Designing a nanobody against glutaredoxin-C13

The surface covered here, on glutaredoxin-C13 from Arabidopsis thaliana, brings together parts of several helices, a stretch of beta structure and a short loop. All structures are computed, and their implications for binding are estimates that no experiment has checked.

The target: MDKVMRMSSEKGVVIFTKSSCCLCYAVQILFRDLRVQPTIHEIDNDPDCREIEKALLRLGCSTAVPAVFVGGKLVGSTNEVMSLHLSGSLVPLIKPYQSILY

The starting nanobody: DVQLQESGGGLVQAGGSLRLSCAASGSVLSLFSIGWWRQAPGKEREFVARILLGFLPRLADSVKGRFTISIDSAENTLALQMNRLKPEDTAVYYCFAQDDGNYWGQGTQVTVSS

In silico complex, binder last:
Amino acid sequence: MDKVMRMSSEKGVVIFTKSSCCLCYAVQILFRDLRVQPTIHEIDNDPDCREIEKALLRLGCSTAVPAVFVGGKLVGSTNEVMSLHLSGSLVPLIKPYQSILY
Amino acid sequence: DVQLQESGGGLVQAGGSLRLSCAASGSVLSLFSIGWWRQAPGKEREFVARILLGFLPRLADSVKGRFTISIDSAENTLALQMNRLKPEDTAVYYCFAQDDGNYWGQGTQVTVSS
């Protein structure tokens, strides 16, 4: 739990991913298209991968990956991110972290 | 700074229902998220349910179909309707909000007897 809280507390958009996860790549592409460079924590090779997954599910992710945090606050997995985007709520949330150069 | 006050806990028999309420000092609808966590004796706190940005609910798999989360905007309260309660739902239930920081209520005890 403490490790996940530290990893997710970075400023901006933080995404926990696995290399085999297609939806993780779709979410990363979405943020990059919205001009945000997310911090990616690919957990496949982390010795604590299993504990990280359990912690993310306990925090309320519907799946352990992708897990998306904005400004240190959990948004959720793919479904939550897409629901916010389609409702027009995602862009205002991430606007402070957008880069003109990105 | 957000102040949270839970109410509605108590003792209920298995199969019964309870409704928890959480009052917030500021507008519930303006919070990034507001929800419920629970802690059973000897266990870590676990997520139960939350509403994101005042409209998008998420419930833990263990309570889907039995619990409902809602906001009463007129009363400025968060509610958790708990139906078909089981002994494993016994825990202290905490209201939790995120905005510029993390804010917890003091908790309310829910006890489900067999």
């Amino acid at each position: 739990m403490d490790k996940v809280m530290r990893m997710s507390s970075e400023k901006g958009v933080v995404i926990f991913t696995k290399s085999s996860c297609c939806l993780c790549y779709a979410v990363q592409i979405l943020f990059r298209d919205l001009r945000v460079q997310p911090t990616i924590h690919e957990i496949d090779n982390d010795p604590d991968c299993r504990e990280i997954e359990k912690a993310l599910l306990r925090l309320g992710c519907s799946t352990a990956v992708p897990a998306v945090f904005v400004g240190g606050k959990l948004v959720g997995s793919t479904n939550e991110v897409m629901s916010l985007h389609l409702s027009g709520s995602l862009v205002p949330l991430i606007k402070p972290y957008q880069s003109i150069l990105y | 700074d957000v102040q949270l006050q839970e109410s509605g806990g108590g003792l209920v028999q298995a199969g019964g229902s309870l409704r928890l309420s959480c009052a917030a000092s500021g507008s519930v609808l303006s919070l990034f998220s507001i929800g419920w966590w629970r802690q059973a004796p000897g266990k870590e706190r676990e997520f139960v349910a939350r509403i994101l940005l005042g409209f998008l609910p998420r419930l833990a798999d263990s309570v889907k179909g039995r619990f409902t989360i809602s906001i009463d905007s007129a009363e400025n309260t968060l509610a958790l309707q708990m139906n078909r309660l089981k002994p494993e739902d016994t825990a202290v239930y905490y209201c939790f909000a995120q905005d510029d920081g993390n804010y917890w209520g003091q908790g309310t005890q829910v006890t489900v007897s067999s």

Numbering runs sequentially along each chain, without an antibody scheme. Every change is in the nanobody, and the residues it contacts are the target's. Each variant is made from the running best and compared with it.

What follows from F to W at position 32 in CDR1 and Q to R at position 98 in CDR3? F32 rests against the target's K73, L74 and L93, and Q98 against K73. The variant ranks far lower and has no reliable docked position. Arginine may be repelled by K73, although either change could be responsible.

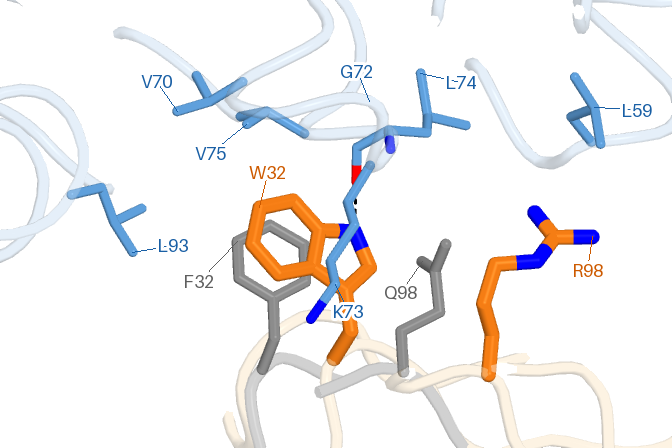
F to W at 32 and Q to R at 98 near target K73, L74 and L93, with old side chains gray, new ones orange and target residues blue. In every panel, a dashed line is a polar contact in that particular model; the text goes by what most predictions agree on, which may be fewer bonds.

How does F to I at position 32 fare with L to S at position 53 in CDR2? F32 covers K73, L74 and L93, while L53 meets the helical L84. Binding is much less likely, by the model, and the placement is uncertain. Both side chains shrink, probably sacrificing hydrophobic contact.

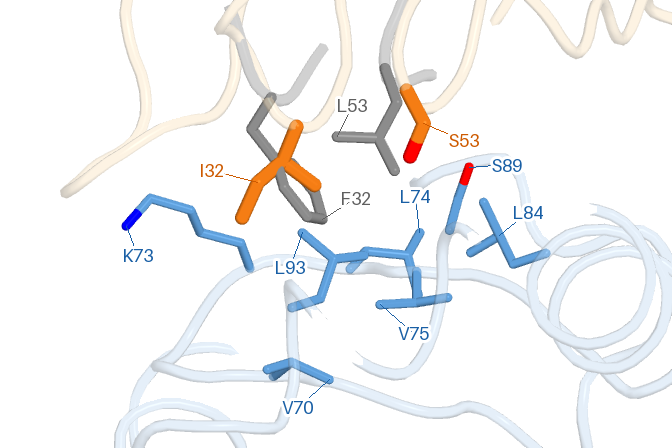
F to I at 32 and L to S at 53 near target L74, L84 and L93.

What about L to A at position 53 and R to I at position 58, both in CDR2? L53 touches L84, and the nanobody's R58 hydrogen-bonds to the backbone of G60 and C61 and lies against S62. The variant ranks higher and becomes the running best. A53 only grazes L84, while I58 meets E80. The nanobody's F32 gains V75 and its R50 gains a backbone hydrogen bond to L74, though L56 loses L84. A closer fit along the strand may explain the gain.

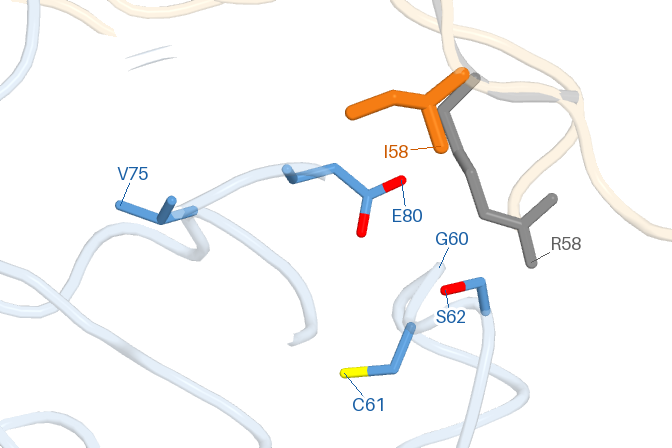
R to I at 58 near target G60, C61, S62 and E80.

Where do R to Y at position 50 and F to R at position 55 lead? In CDR2, R50 hydrogen-bonds to the backbone of L74 and V75, and F55 leans on L84 and S87. The modelled interface deteriorates sharply, leaving no dependable arrangement. Tyrosine probably cannot reproduce arginine's bonds, and a charge may suit L84 poorly.

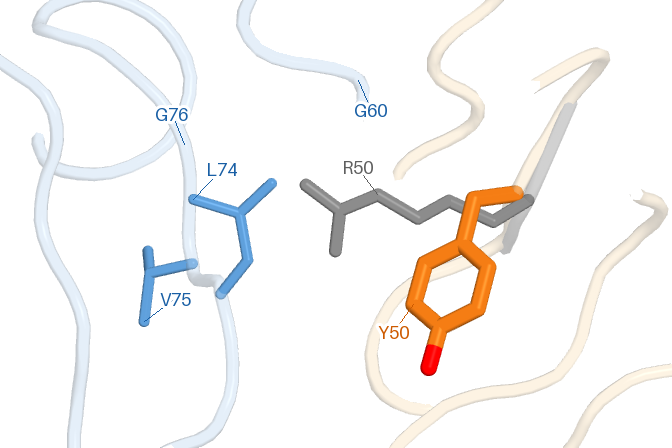
R to Y at 50, overlaid on the earlier pose, near target L74 and V75.

What is the effect of L to V at position 56 in CDR2 and D to S at position 99 in CDR3? L56 contacts E80 and S83, and D99 makes a backbone hydrogen bond to K73. The model finds binding more likely, so both changes carry forward. V56 keeps S83, and S99 just brushes K73. Elsewhere, the nanobody's R50 bonds to the G60 backbone, its framework W37 bonds to the backbone of target R58, and its F47 settles against that same arginine. The benefit may come from this reseating.

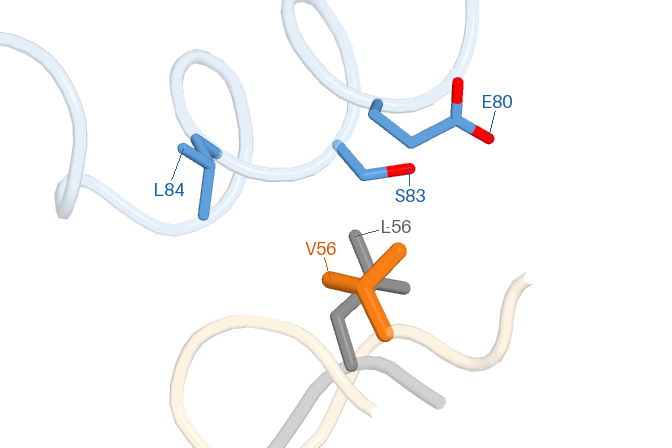
L to V at 56 near target E80, S83 and L84.

How do R to G at position 50 and Q to R at position 98 compare? R50 now bonds to the backbone of G60, L74 and V75, and Q98 adjoins K73. The ranking drops steeply, and the model cannot place the nanobody with confidence. Glycine has no side chain to make those bonds, but R98, shared with an earlier loss, is also suspect.

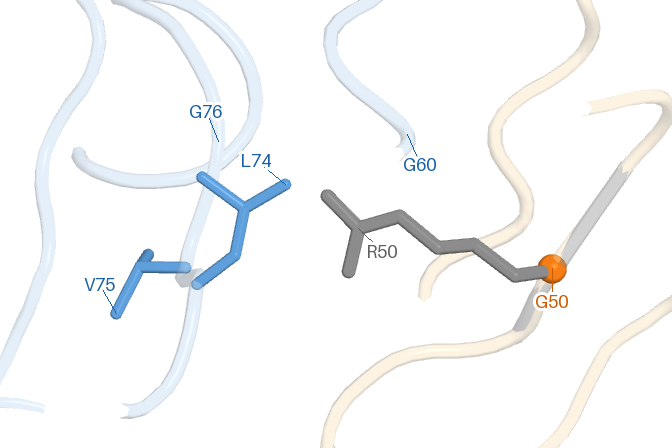
R to G at 50, overlaid on the earlier pose, near target G60, L74 and V75.

What comes of F to G at position 55 and V to L at position 56? F55 covers L84 and S87, and V56 touches S83. This variant is far less likely to bind, by the model. L56 reaches E80 and S83, but G55 has no lasting contact, and the nanobody's F47, R50 and I58 each lose some packing. Removing the ring from the helix seems the likelier cause.

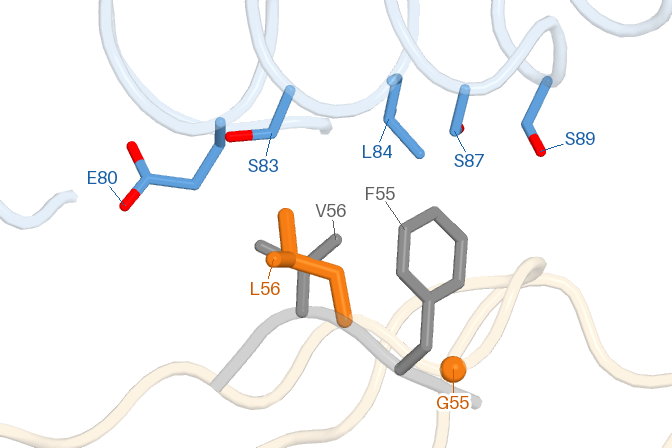
F to G at 55 and V to L at 56 near target E80, S83, L84 and S87.

What happens with F to Q at position 32 and R to I at position 50? F32 spans K73, L74, V75 and L93, while R50 links the G60 loop to the strand. The variant ranks much lower, with no trustworthy pose. A polar group faces a greasy patch and a nonpolar one replaces a hydrogen-bond donor, and either mismatch could suffice.

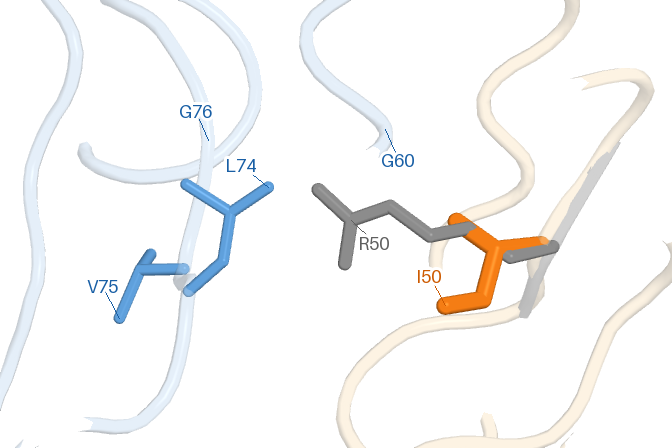
R to I at 50, overlaid on the earlier pose, near target G60, L74 and V75.

How does the model treat F to W at position 32 with A to L at position 53? F32 lies over K73, L74, V75 and L93, and A53 scarcely reaches L84. The modelled interface improves, giving a new running best. W32 keeps those contacts and hydrogen-bonds to the L74 backbone, while the nanobody's R50 loses its bond there. L53 meets both L84 and L93, so fuller hydrophobic coverage probably helps. Tryptophan's earlier poor showing may therefore reflect its partner R98 or the different background.

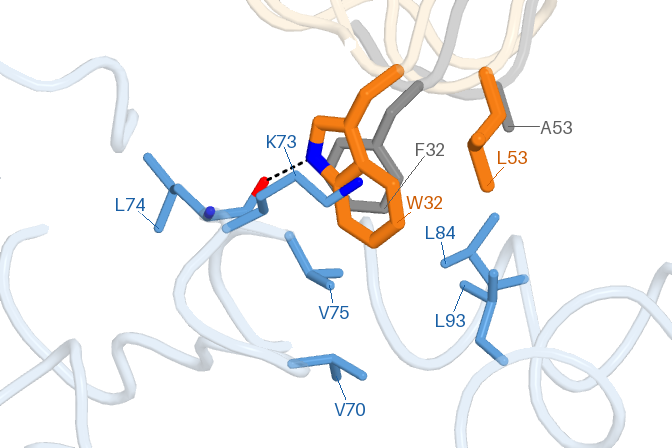
F to W at 32 and A to L at 53 near target L74, V75, L84 and L93.

What of R to I at position 50 alongside S to Q at position 99? R50 bonds to the G60 and V75 backbone, and S99 is at the fringe of K73. Predicted binding becomes much less likely, and no convincing complex forms. Since S99 contacts so little, the lost arginine is the more plausible reason.

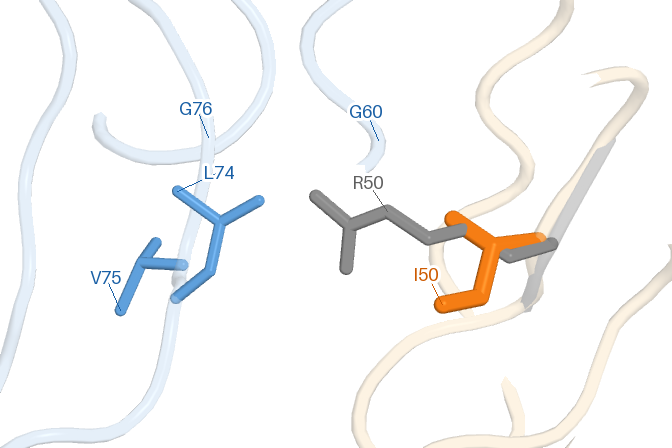
R to I at 50, overlaid on the earlier pose, near target G60 and V75.

What results from W to Y at position 32 and I to L at position 58? W32 covers K73, L74, V75 and L93, and I58 sits against E80. The variant falls far down the ranking. Y32 retains the L74 hydrogen bond but loses packing with L74 and V75, and L58 only skims G60, S62 and E80. The nanobody's W37 and R50 lose their bonds to target R58 and G60. Despite small gains elsewhere, the fit appears looser.

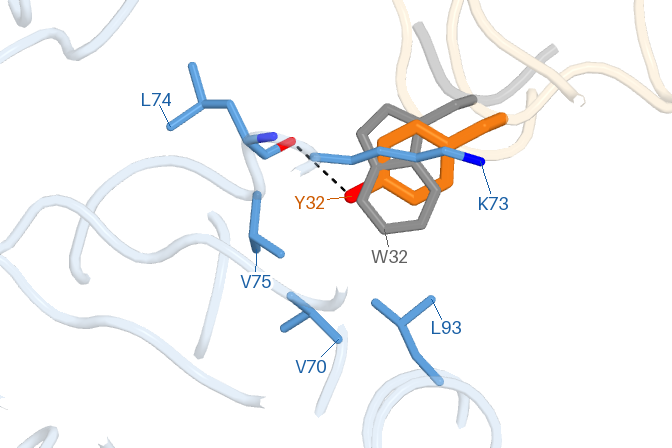
W to Y at 32 near target K73, L74, V75 and L93.

How about exchanging isomers, L to I at position 53 and I to L at position 58? L53 bridges L84 and L93, and I58 contacts E80. The modelled interface deteriorates greatly, and its geometry is uncertain. Hydrophobicity hardly changes, so branching probably matters. L58 also appears in the previous variant, which casts suspicion on it without clearing I53.

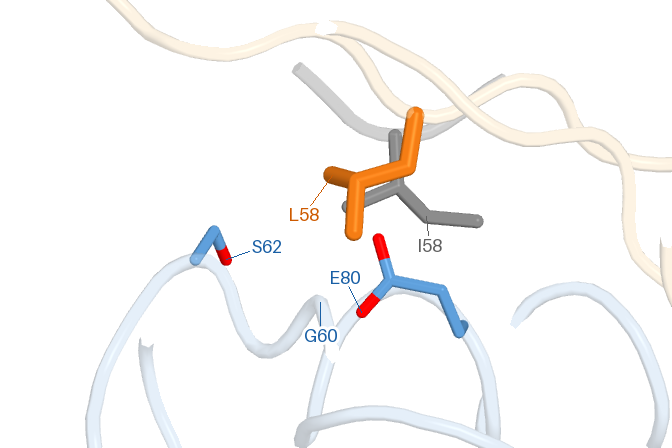
I to L at 58 near target G60, S62 and E80.

What do F to N at position 55 and Q to M at position 98 do? F55 rests on L84 and S87, and Q98 on K73. The variant ranks lower. M98 preserves the K73 contact, but N55 finds no consistent partner. As with glycine, the missing ring is the probable cost.

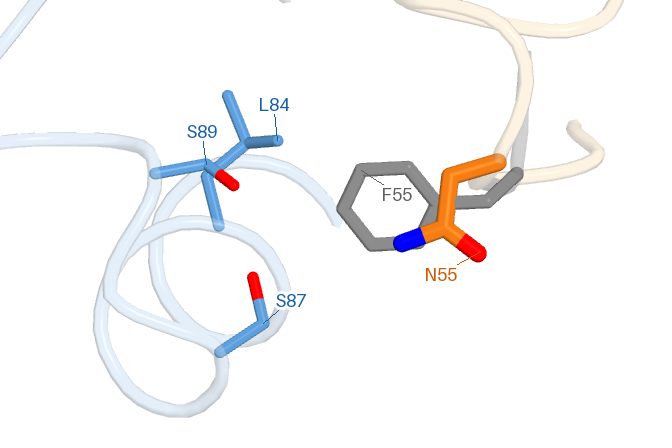
F to N at 55 near target L84, S87 and S89.

How does R to I at position 50 combine with P to E at position 57 in CDR2? R50 holds the G60 and V75 backbone, while P57 lightly touches E80. By the model, binding is far less likely, and the docking is unreliable. Glutamate may repel E80, but I50 has now lost with three different partners, which points to the arginine.

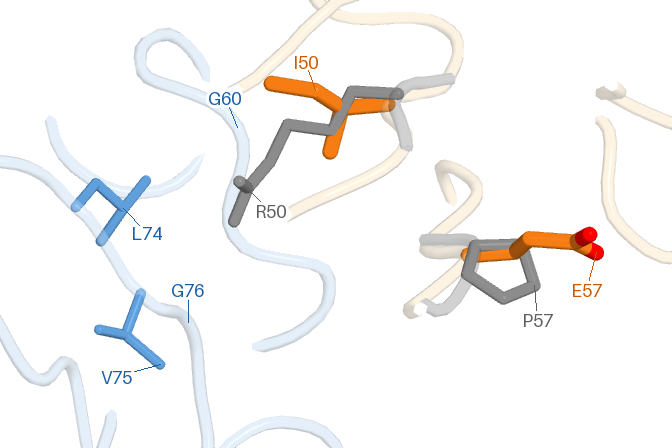
R to I at 50, overlaid on the earlier pose, near target G60, L74 and V75.

What follows L to W at position 52 in CDR2 and I to H at position 58? L52 sits against V75 and L84, and I58 against E80. The variant ranks far lower, without a credible placement. Tryptophan may crowd the space between strand and helix, though histidine could also fit poorly.

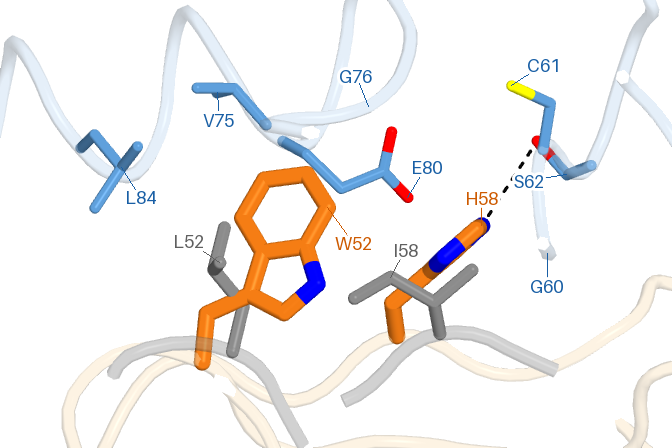
L to W at 52 and I to H at 58 near target V75, E80 and L84.

Where does V to L at position 56 stand when paired with Q to I at position 98? V56 now touches E80 and S83, and Q98 touches K73. The ranking is about level, so the running best stays. L56 adds L84, I98 keeps K73, and the nanobody's W32 reaches V70, yet the extra contacts bring no clear gain. Both substitutions seem tolerated, which supports blaming G55 for the earlier loss with L56.

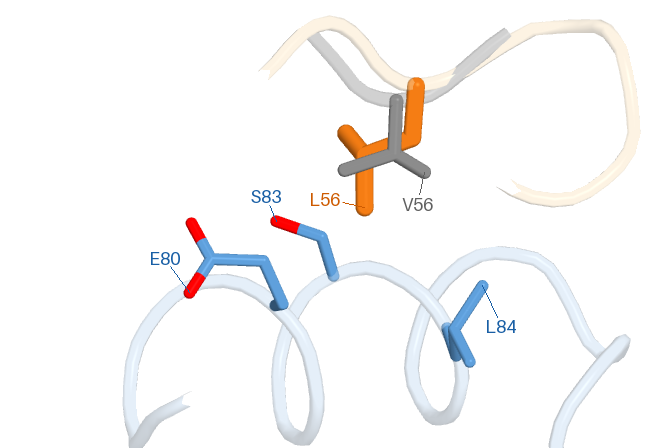
V to L at 56 near target E80, S83 and L84.

What about V to N at position 56 and S to L at position 99? V56 lies along E80 and S83, and S99 grazes K73. The modelled interface deteriorates markedly. N56 makes only glancing contact with E80, S83 and L84, L99 remains marginal, and the nanobody's F55 loses S87. Asparagine may loosen the hold on the helix, though leucine could contribute.

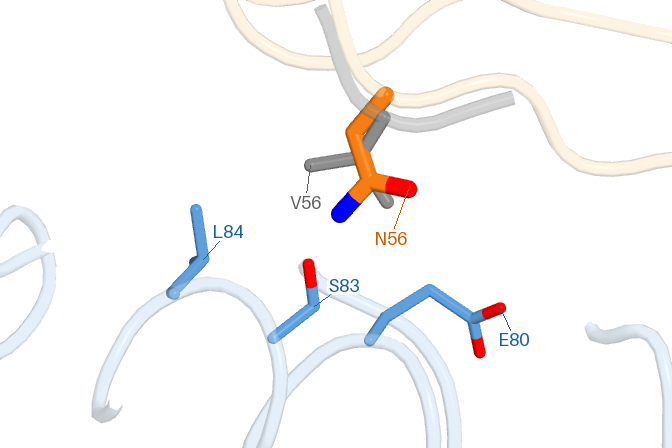
V to N at 56 near target E80, S83 and L84.

The best design overall is the variant that pairs W32 with the restored L53. It carries W32, V56, I58 and S99, ranks far above the start, and has a confidently predicted interface.

Its sequence: DVQLQESGGGLVQAGGSLRLSCAASGSVLSLWSIGWWRQAPGKEREFVARILLGFVPILADSVKGRFTISIDSAENTLALQMNRLKPEDTAVYYCFAQSDGNYWGQGTQVTVSS

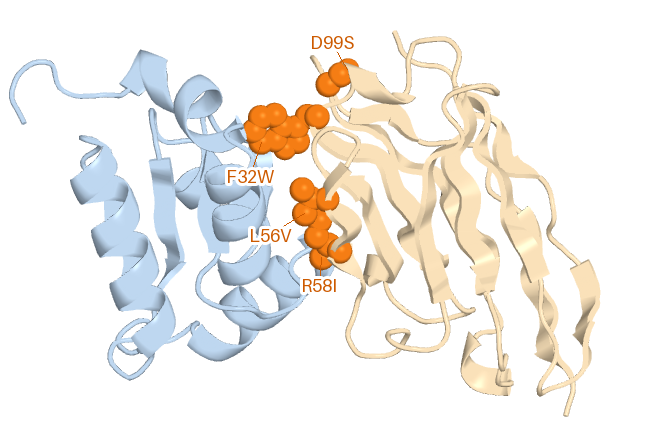
The final complex, with the target pale blue, the nanobody pale orange and side chains that differ from the start as orange spheres.

The predictions favor a nanobody that covers the target's hydrophobic L74, V75, L84 and L93 while hydrogen-bonding to nearby backbone. That means a large aromatic at position 32, preferably tryptophan, and arginine at 50 to reach G60 and V75. Along the helices, they favor leucine at 52 and 53, phenylalanine at 55, valine or leucine at 56, and isoleucine at 58. The framework's W37, E44 and F47 grip the target's R58, with E44 forming a salt bridge, although these positions are never varied. Position 98 appears to accept an uncharged side chain beside K73.

The predictions argue against replacing R50, shrinking F55, enlarging L52, or introducing arginine at 98, leucine at 58, or polar residues at 32 and 56. Because the changes all come in pairs, these preferences are inferences, firmest where a pattern recurs with different partners.